# A minibinder against an SCP domain from Burkholderiales

The target is an SCP domain-containing protein from Burkholderiales, and the sequence used may be just one domain of it. Its site is an exposed strand edge flanked by helices and loops.

Target sequence: MRALLPLLLGLTALAPAVAQQSCQPDAAAVQAMLNALRTQPQACGERVWPAVAALRASTVLADSARRYAEELAARDRIDHVGAAGTSLRTRLREAGYLMRSAGENLAGGPETLDEAMAQWLASPAHCENLMAVDFQEFGLACVTGPGRLQRYWVLHLAAPATRPKSSPDR

Starting binder, 66 residues: MRVRRRRDPVEDEDEDDPEPLVYFEETIEYDDGVVISRGVYMPDTPENVARYERLFEELEEEERRR

In silico complex, binder last:
Amino acid sequence: MRALLPLLLGLTALAPAVAQQSCQPDAAAVQAMLNALRTQPQACGERVWPAVAALRASTVLADSARRYAEELAARDRIDHVGAAGTSLRTRLREAGYLMRSAGENLAGGPETLDEAMAQWLASPAHCENLMAVDFQEFGLACVTGPGRLQRYWVLHLAAPATRPKSSPDR
Amino acid sequence: MRVRRRRDPVEDEDEDDPEPLVYFEETIEYDDGVVISRGVYMPDTPENVARYERLFEELEEEERRR
């Protein structure tokens, strides 16, 4: 009598840990692209905006953009109100950036910086933020997440508050 | 394509800020699943409010054409 025991090795398929590839672009490439756009007139919908001053990279704005992109990725959401109910203004203040004015361009889905920028340029409201004369500084982040959108782009644009007098003359 | 707009000047009214600010927000969801959204704080002036309202009208016309 041959008793063949069926050896069913249940391969619990441990999904391989997939290393998330960073979508974060090079900071110099971001600055070059933004300033190539800003230093030429741009059509935002039917209105032509004049050339404006180049932006400076800000490590404070870059860090604030990264933290918010991480939060959006965790929630699989594009929203200007953070998980704790925090506004853009509050998030910038918590990062140590006192703003005179600020803007936030968000995108969920685009695979590359070029695609995110093209999408923003094609929208008059987002294009206006790219061309706003008052902004002096920027920070940009892209974070990959497991949600439906997959990639979460945050561009922070701001002008720092003007100080009324010089720092210590004493 | 779906467009959602928000204006929330009340959230900004109680800030201890030397200049009052107004906030404008616009979200676009595309049929392919892409989402973009823009928020901006700008000085609360008639010129800035009028500019926002003009951009809002332009976007609505583009939606009707598409």

The binder's third strand pairs with this edge through backbone hydrogen bonds to target A102, E104, L106 and G108. Each step tests binder substitutions against the current lead, initially the starting design. All structures and binding effects here, however plausible, are computed rather than measured.

## The paired strand and its neighbors

The first step, I36V + L55F, ranks about level with the start. On the binder's third strand, valine retains isoleucine's contacts with target A107, Q119, W120 and H126, suggesting that a slightly smaller hydrophobe suffices. Helix position 55 loses only a glancing contact with target E128.

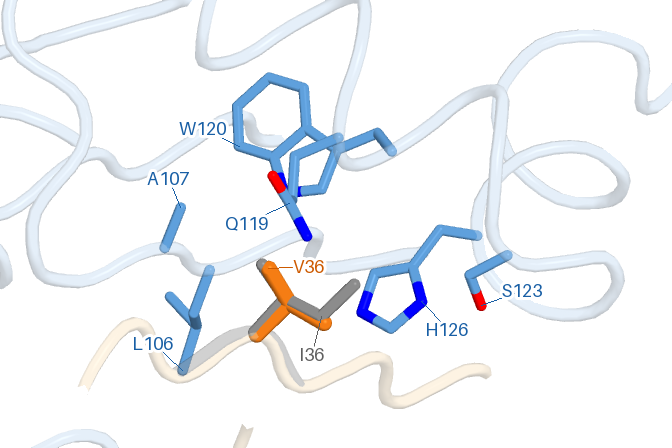
Binder I36V beside target A107, Q119, W120 and H126, with the old side chain gray, the new one orange and target residues blue. These views use one predicted model apiece and draw its polar contacts as dashes; only those that persist from model to model count as bonds in the text.

E15H + S37M + Y41F is predicted to destabilize the complex. Methionine at strand position 37 reaches target I78 and D79 but forfeits serine's hydrogen bond to target H80, a plausible cost. Binder F41 keeps tyrosine's contacts, and loop position 15 has no steady partner.

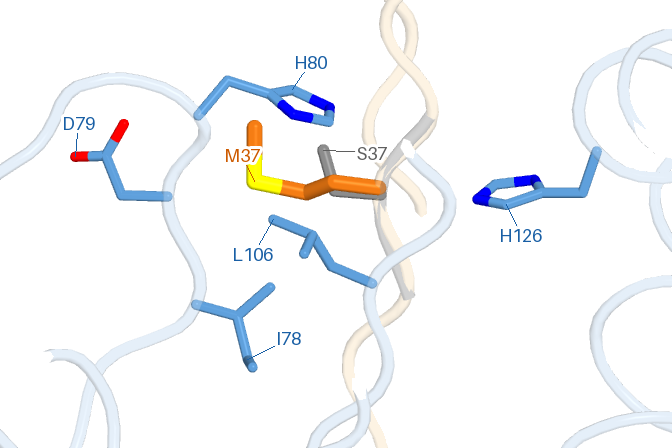
Binder S37M among target I78, D79, H80 and L106.

With Y30Q + R51N, the ranking hardly moves. On the binder's second strand, Q30 replaces packing against target Q119 with a hydrogen bond, perhaps an even trade. In the helix, N51 gives up arginine's faint contacts with target R47, W49 and E128.

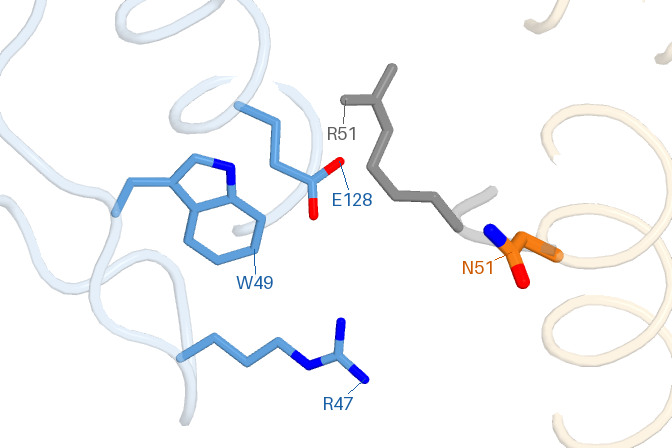
Binder R51N near target R47, W49 and E128.

S37Y + R38Y + E58K is computed to be highly unfavorable. No reliable pose emerges, so the new contacts are unknown. Binder S37 and R38 previously engaged target H80 and H126, and two bulky rings may disrupt that pairing. Helix position 58 had no steady contact.

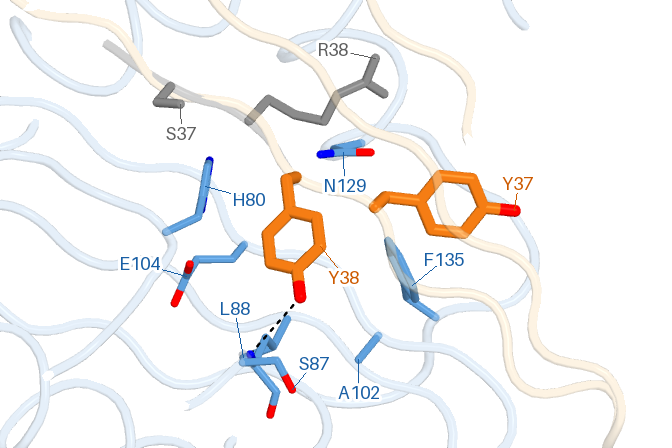
Binder S37Y and R38Y with target H80, E104 and N129.

## The loop and the helical flank

D17Q + E26Q ranks higher and becomes the current lead. In the binder's loop, D17 only grazed target R89, whereas Q17 hydrogen-bonds to the backbone of target M99. Second-strand position 26 loosens its contact with target A125. The new bond or the removal of two negative charges may account for the gain.

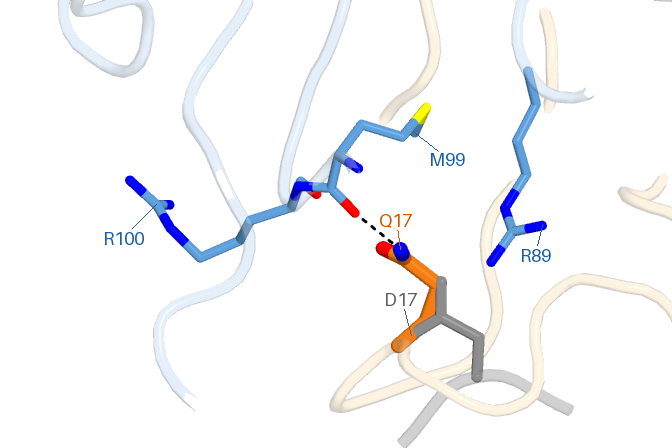
Binder D17Q near target R89, M99 and R100.

Y30E + E62Q is predicted to be harmless but no help. Binder position 30 loses its packing on target Q119, while helix residue Q62, previously without a partner, touches target P124 and hydrogen-bonds to the backbone of target A122. These effects may cancel, or both may be minor.

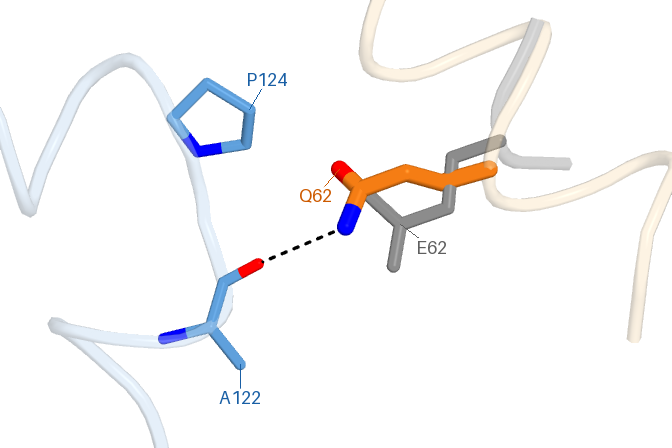
Binder E62Q beside target A122 and P124.

R38M + D44A is predicted to stabilize the complex and is carried forward. Binder M38 keeps the backbone bonds to target H80 and H126 and the packing on target A125 and H126, but loses arginine's links to target N129 and the A125 backbone. An uncharged side chain may be easier to bury here. Loop position 44 has no steady contact either way, though the credit cannot be divided.

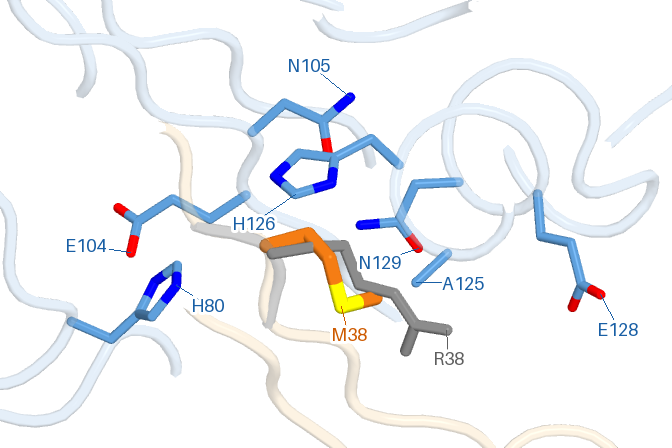
Binder M38, replacing arginine, near target H80, A125, H126 and N129.

Y30F + V35I + M38S leaves the ranking essentially unchanged. Binder S38 preserves methionine's main contacts, so length seems dispensable here. On the same strand, I35 adds target L149 to its packing on target I78, while F30, like tyrosine, only brushes target Q119.

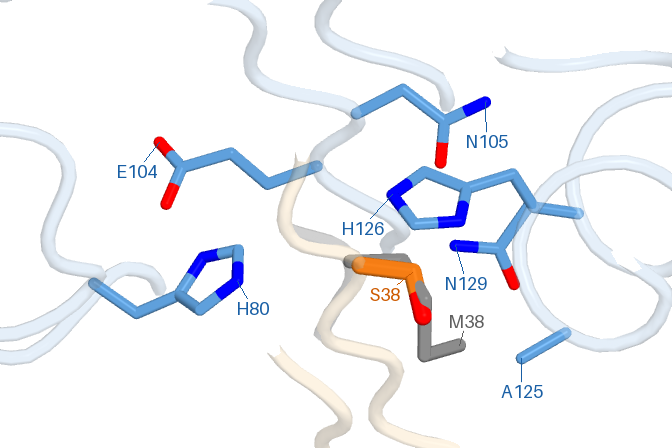
Binder M38S near target H80, A125 and H126.

D8A + Q26E + M38S is also computed to be neutral. Binder E26 regains its packing on target A125, S38 again holds the backbone bonds, and first-strand position 8 has no steady contact. The tolerance of glutamate at 26 hints that D17Q mattered more in the earlier pair.

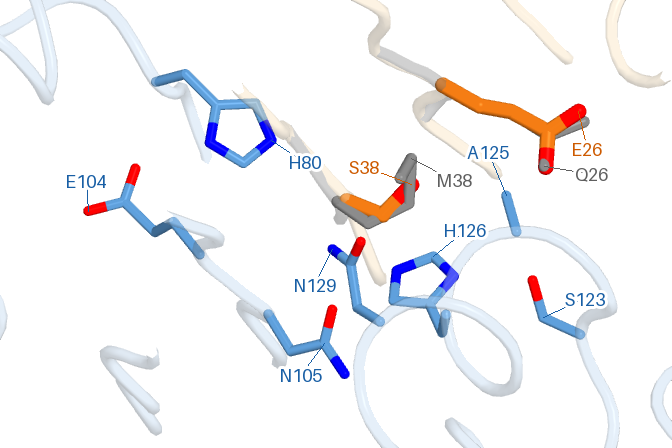
Binder M38S and Q26E with target H80, S123, A125 and H126.

## The ends of the paired strand

Y30F + V35I ranks alongside the current lead. Binder I35 again reaches target L149 without evident benefit, and F30 stays marginal at target Q119. Since this pair fares alike with and without M38S, serine and methionine appear interchangeable at 38.

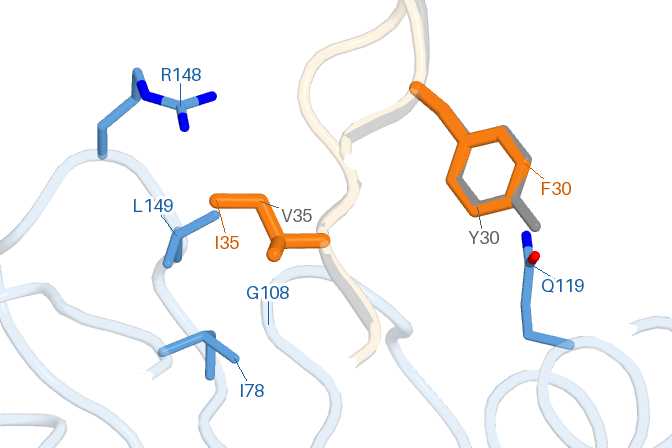
Binder V35I and Y30F with target I78, Q119 and L149.

For Q17D + V40M, the predicted effect is harmful. Binder D17 exchanges light contacts with target M99 and R100 for a salt bridge to target R89, but exposed ion pairs often gain little over contact with water. On the third strand, M40 presses on target N129, which valine merely skimmed, and may crowd it. Either substitution could be responsible.

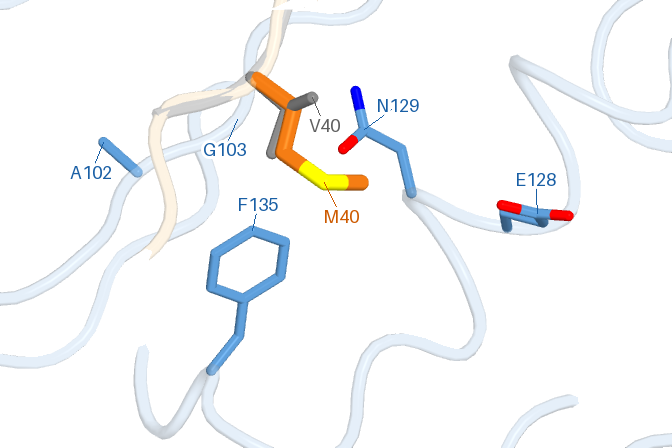
Binder V40M near target A102, G103, N129 and F135.

P43L + R54E ranks far lower. Binder E54 turns a like-charge encounter with target R47 into a salt bridge, yet binder R51 now approaches that arginine, and binder L59 leaves target P124. L43 loses proline's slight contacts with target R100 and S101. Proline may have shaped the strand's end, or the helix may have shifted.

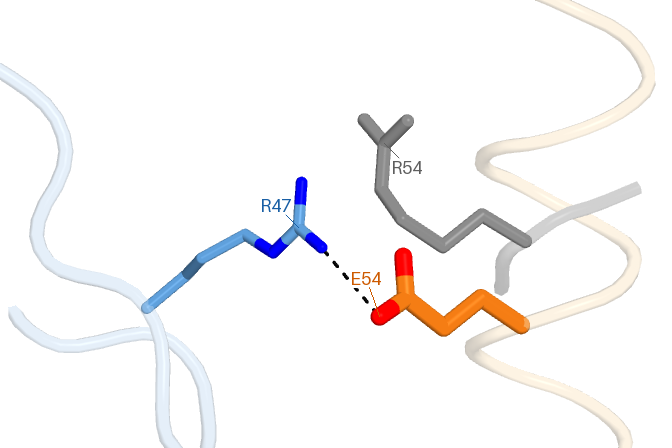
Binder R54E beside target R47.

D8E + F24Y + V35I is computed to be favorable and becomes the current lead. Binder I35 again packs against both target I78 and L149, which suits a branched hydrophobe. E8 has no steady contact, and second-strand Y24 loses phenylalanine's faint touch on target A125. Because V35I brought no gain in its earlier combinations, the contacts do not fully explain this result.

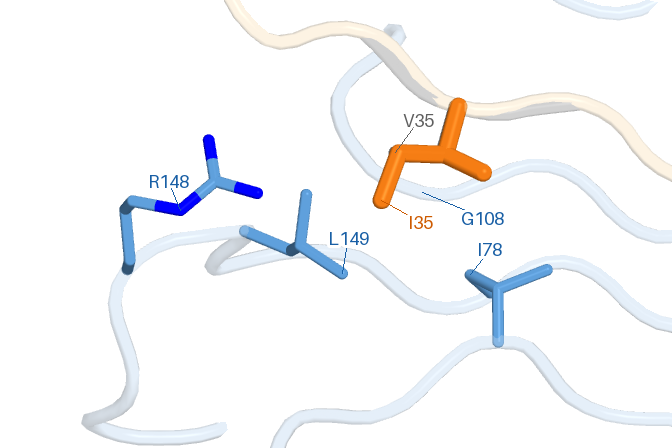
Binder V35I with target I78, G108, R148 and L149.

## Around the target's histidines

D16F + Y23T + E25H is predicted to be very harmful, and its pose is too uncertain to interpret. Previously, binder E25 packed on target H80, with Y23 grazing it, and loop residue D16 lay lightly against target L98 and R163. Changing two second-strand residues may disturb the histidine's surroundings or the binder's own sheet.

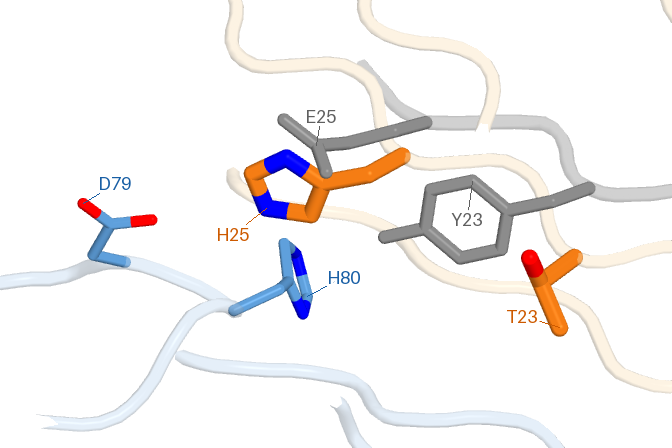
Binder Y23T and E25H near target D79 and H80, with the variant laid onto the earlier design's pose.

Y30Q + I36N + R54Y is predicted to destabilize the complex sharply. Binder N36 hydrogen-bonds to target Q119 and W120 but no longer packs on them or on target A107. Neither Q30 nor Y54 has a steady partner. As Y30Q and valine at 36 were tolerated earlier, lost hydrophobic packing is a likely cause, although R54Y may contribute.

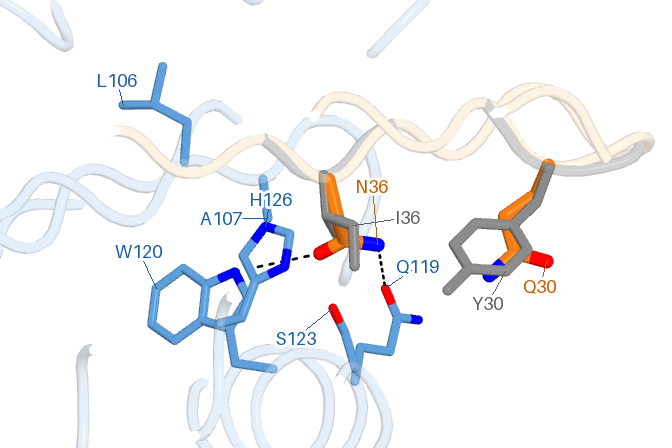
Binder I36N and Y30Q with target A107, Q119, W120 and H126.

P18T + S37Y + Y41W ranks much lower. Binder Y37 loses the side-chain hydrogen bond to target H80, and the backbone bond from binder M38 to that histidine also disappears. W41 keeps target M99 but loses target L88 and R89, while loop position 18 remains without steady contact. Both larger rings seem to fit poorly.

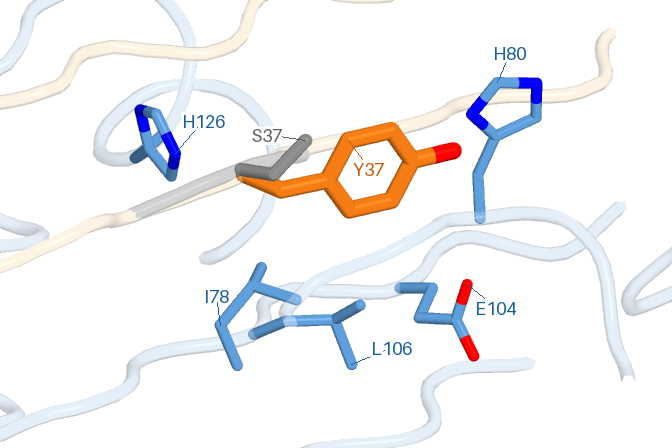
Binder S37Y among target I78, H80, E104, L106 and H126.

## What the site asks of a binder

The best design carries D8E + F24Y + V35I on top of D17Q + E26Q and R38M + D44A. It ranks far above the start, with a confidently predicted interface.

Final binder: MRVRRRREPVEDEDEDQPEPLVYYEQTIEYDDGVIISMGVYMPATPENVARYERLFEELEEEERRR

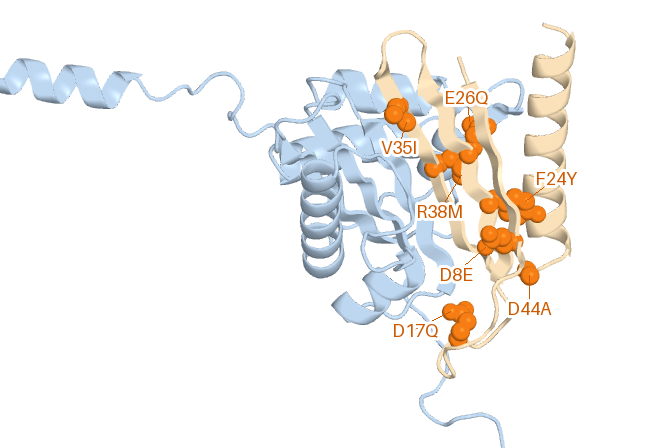
The whole final complex, target pale blue and binder pale orange, with side chains that differ from the start as orange spheres.

The predictions favor a binder whose strand, from 35 to 41, stays paired with the target's edge. They prefer branched hydrophobes at 35, against target I78 and L149, and at 36, against target A107 and W120. Position 37 suits a small serine that hydrogen-bonds to target H80. Methionine or serine serves at 38, where the backbone supplies the hydrogen bonds, and tyrosine at 41 covers target L88, R89 and M99. Glutamine is favored at binder position 17, while position 30 is permissive.

Lower-ranked combinations counsel against bulk at binder position 37, a polar side chain at 36, tryptophan at 41 and methionine at 40. They also advise caution in replacing binder Y23, E25, P43 or R54, although none was changed alone. An added salt bridge or hydrogen bond does not by itself ensure better predicted binding, particularly when existing packing is lost.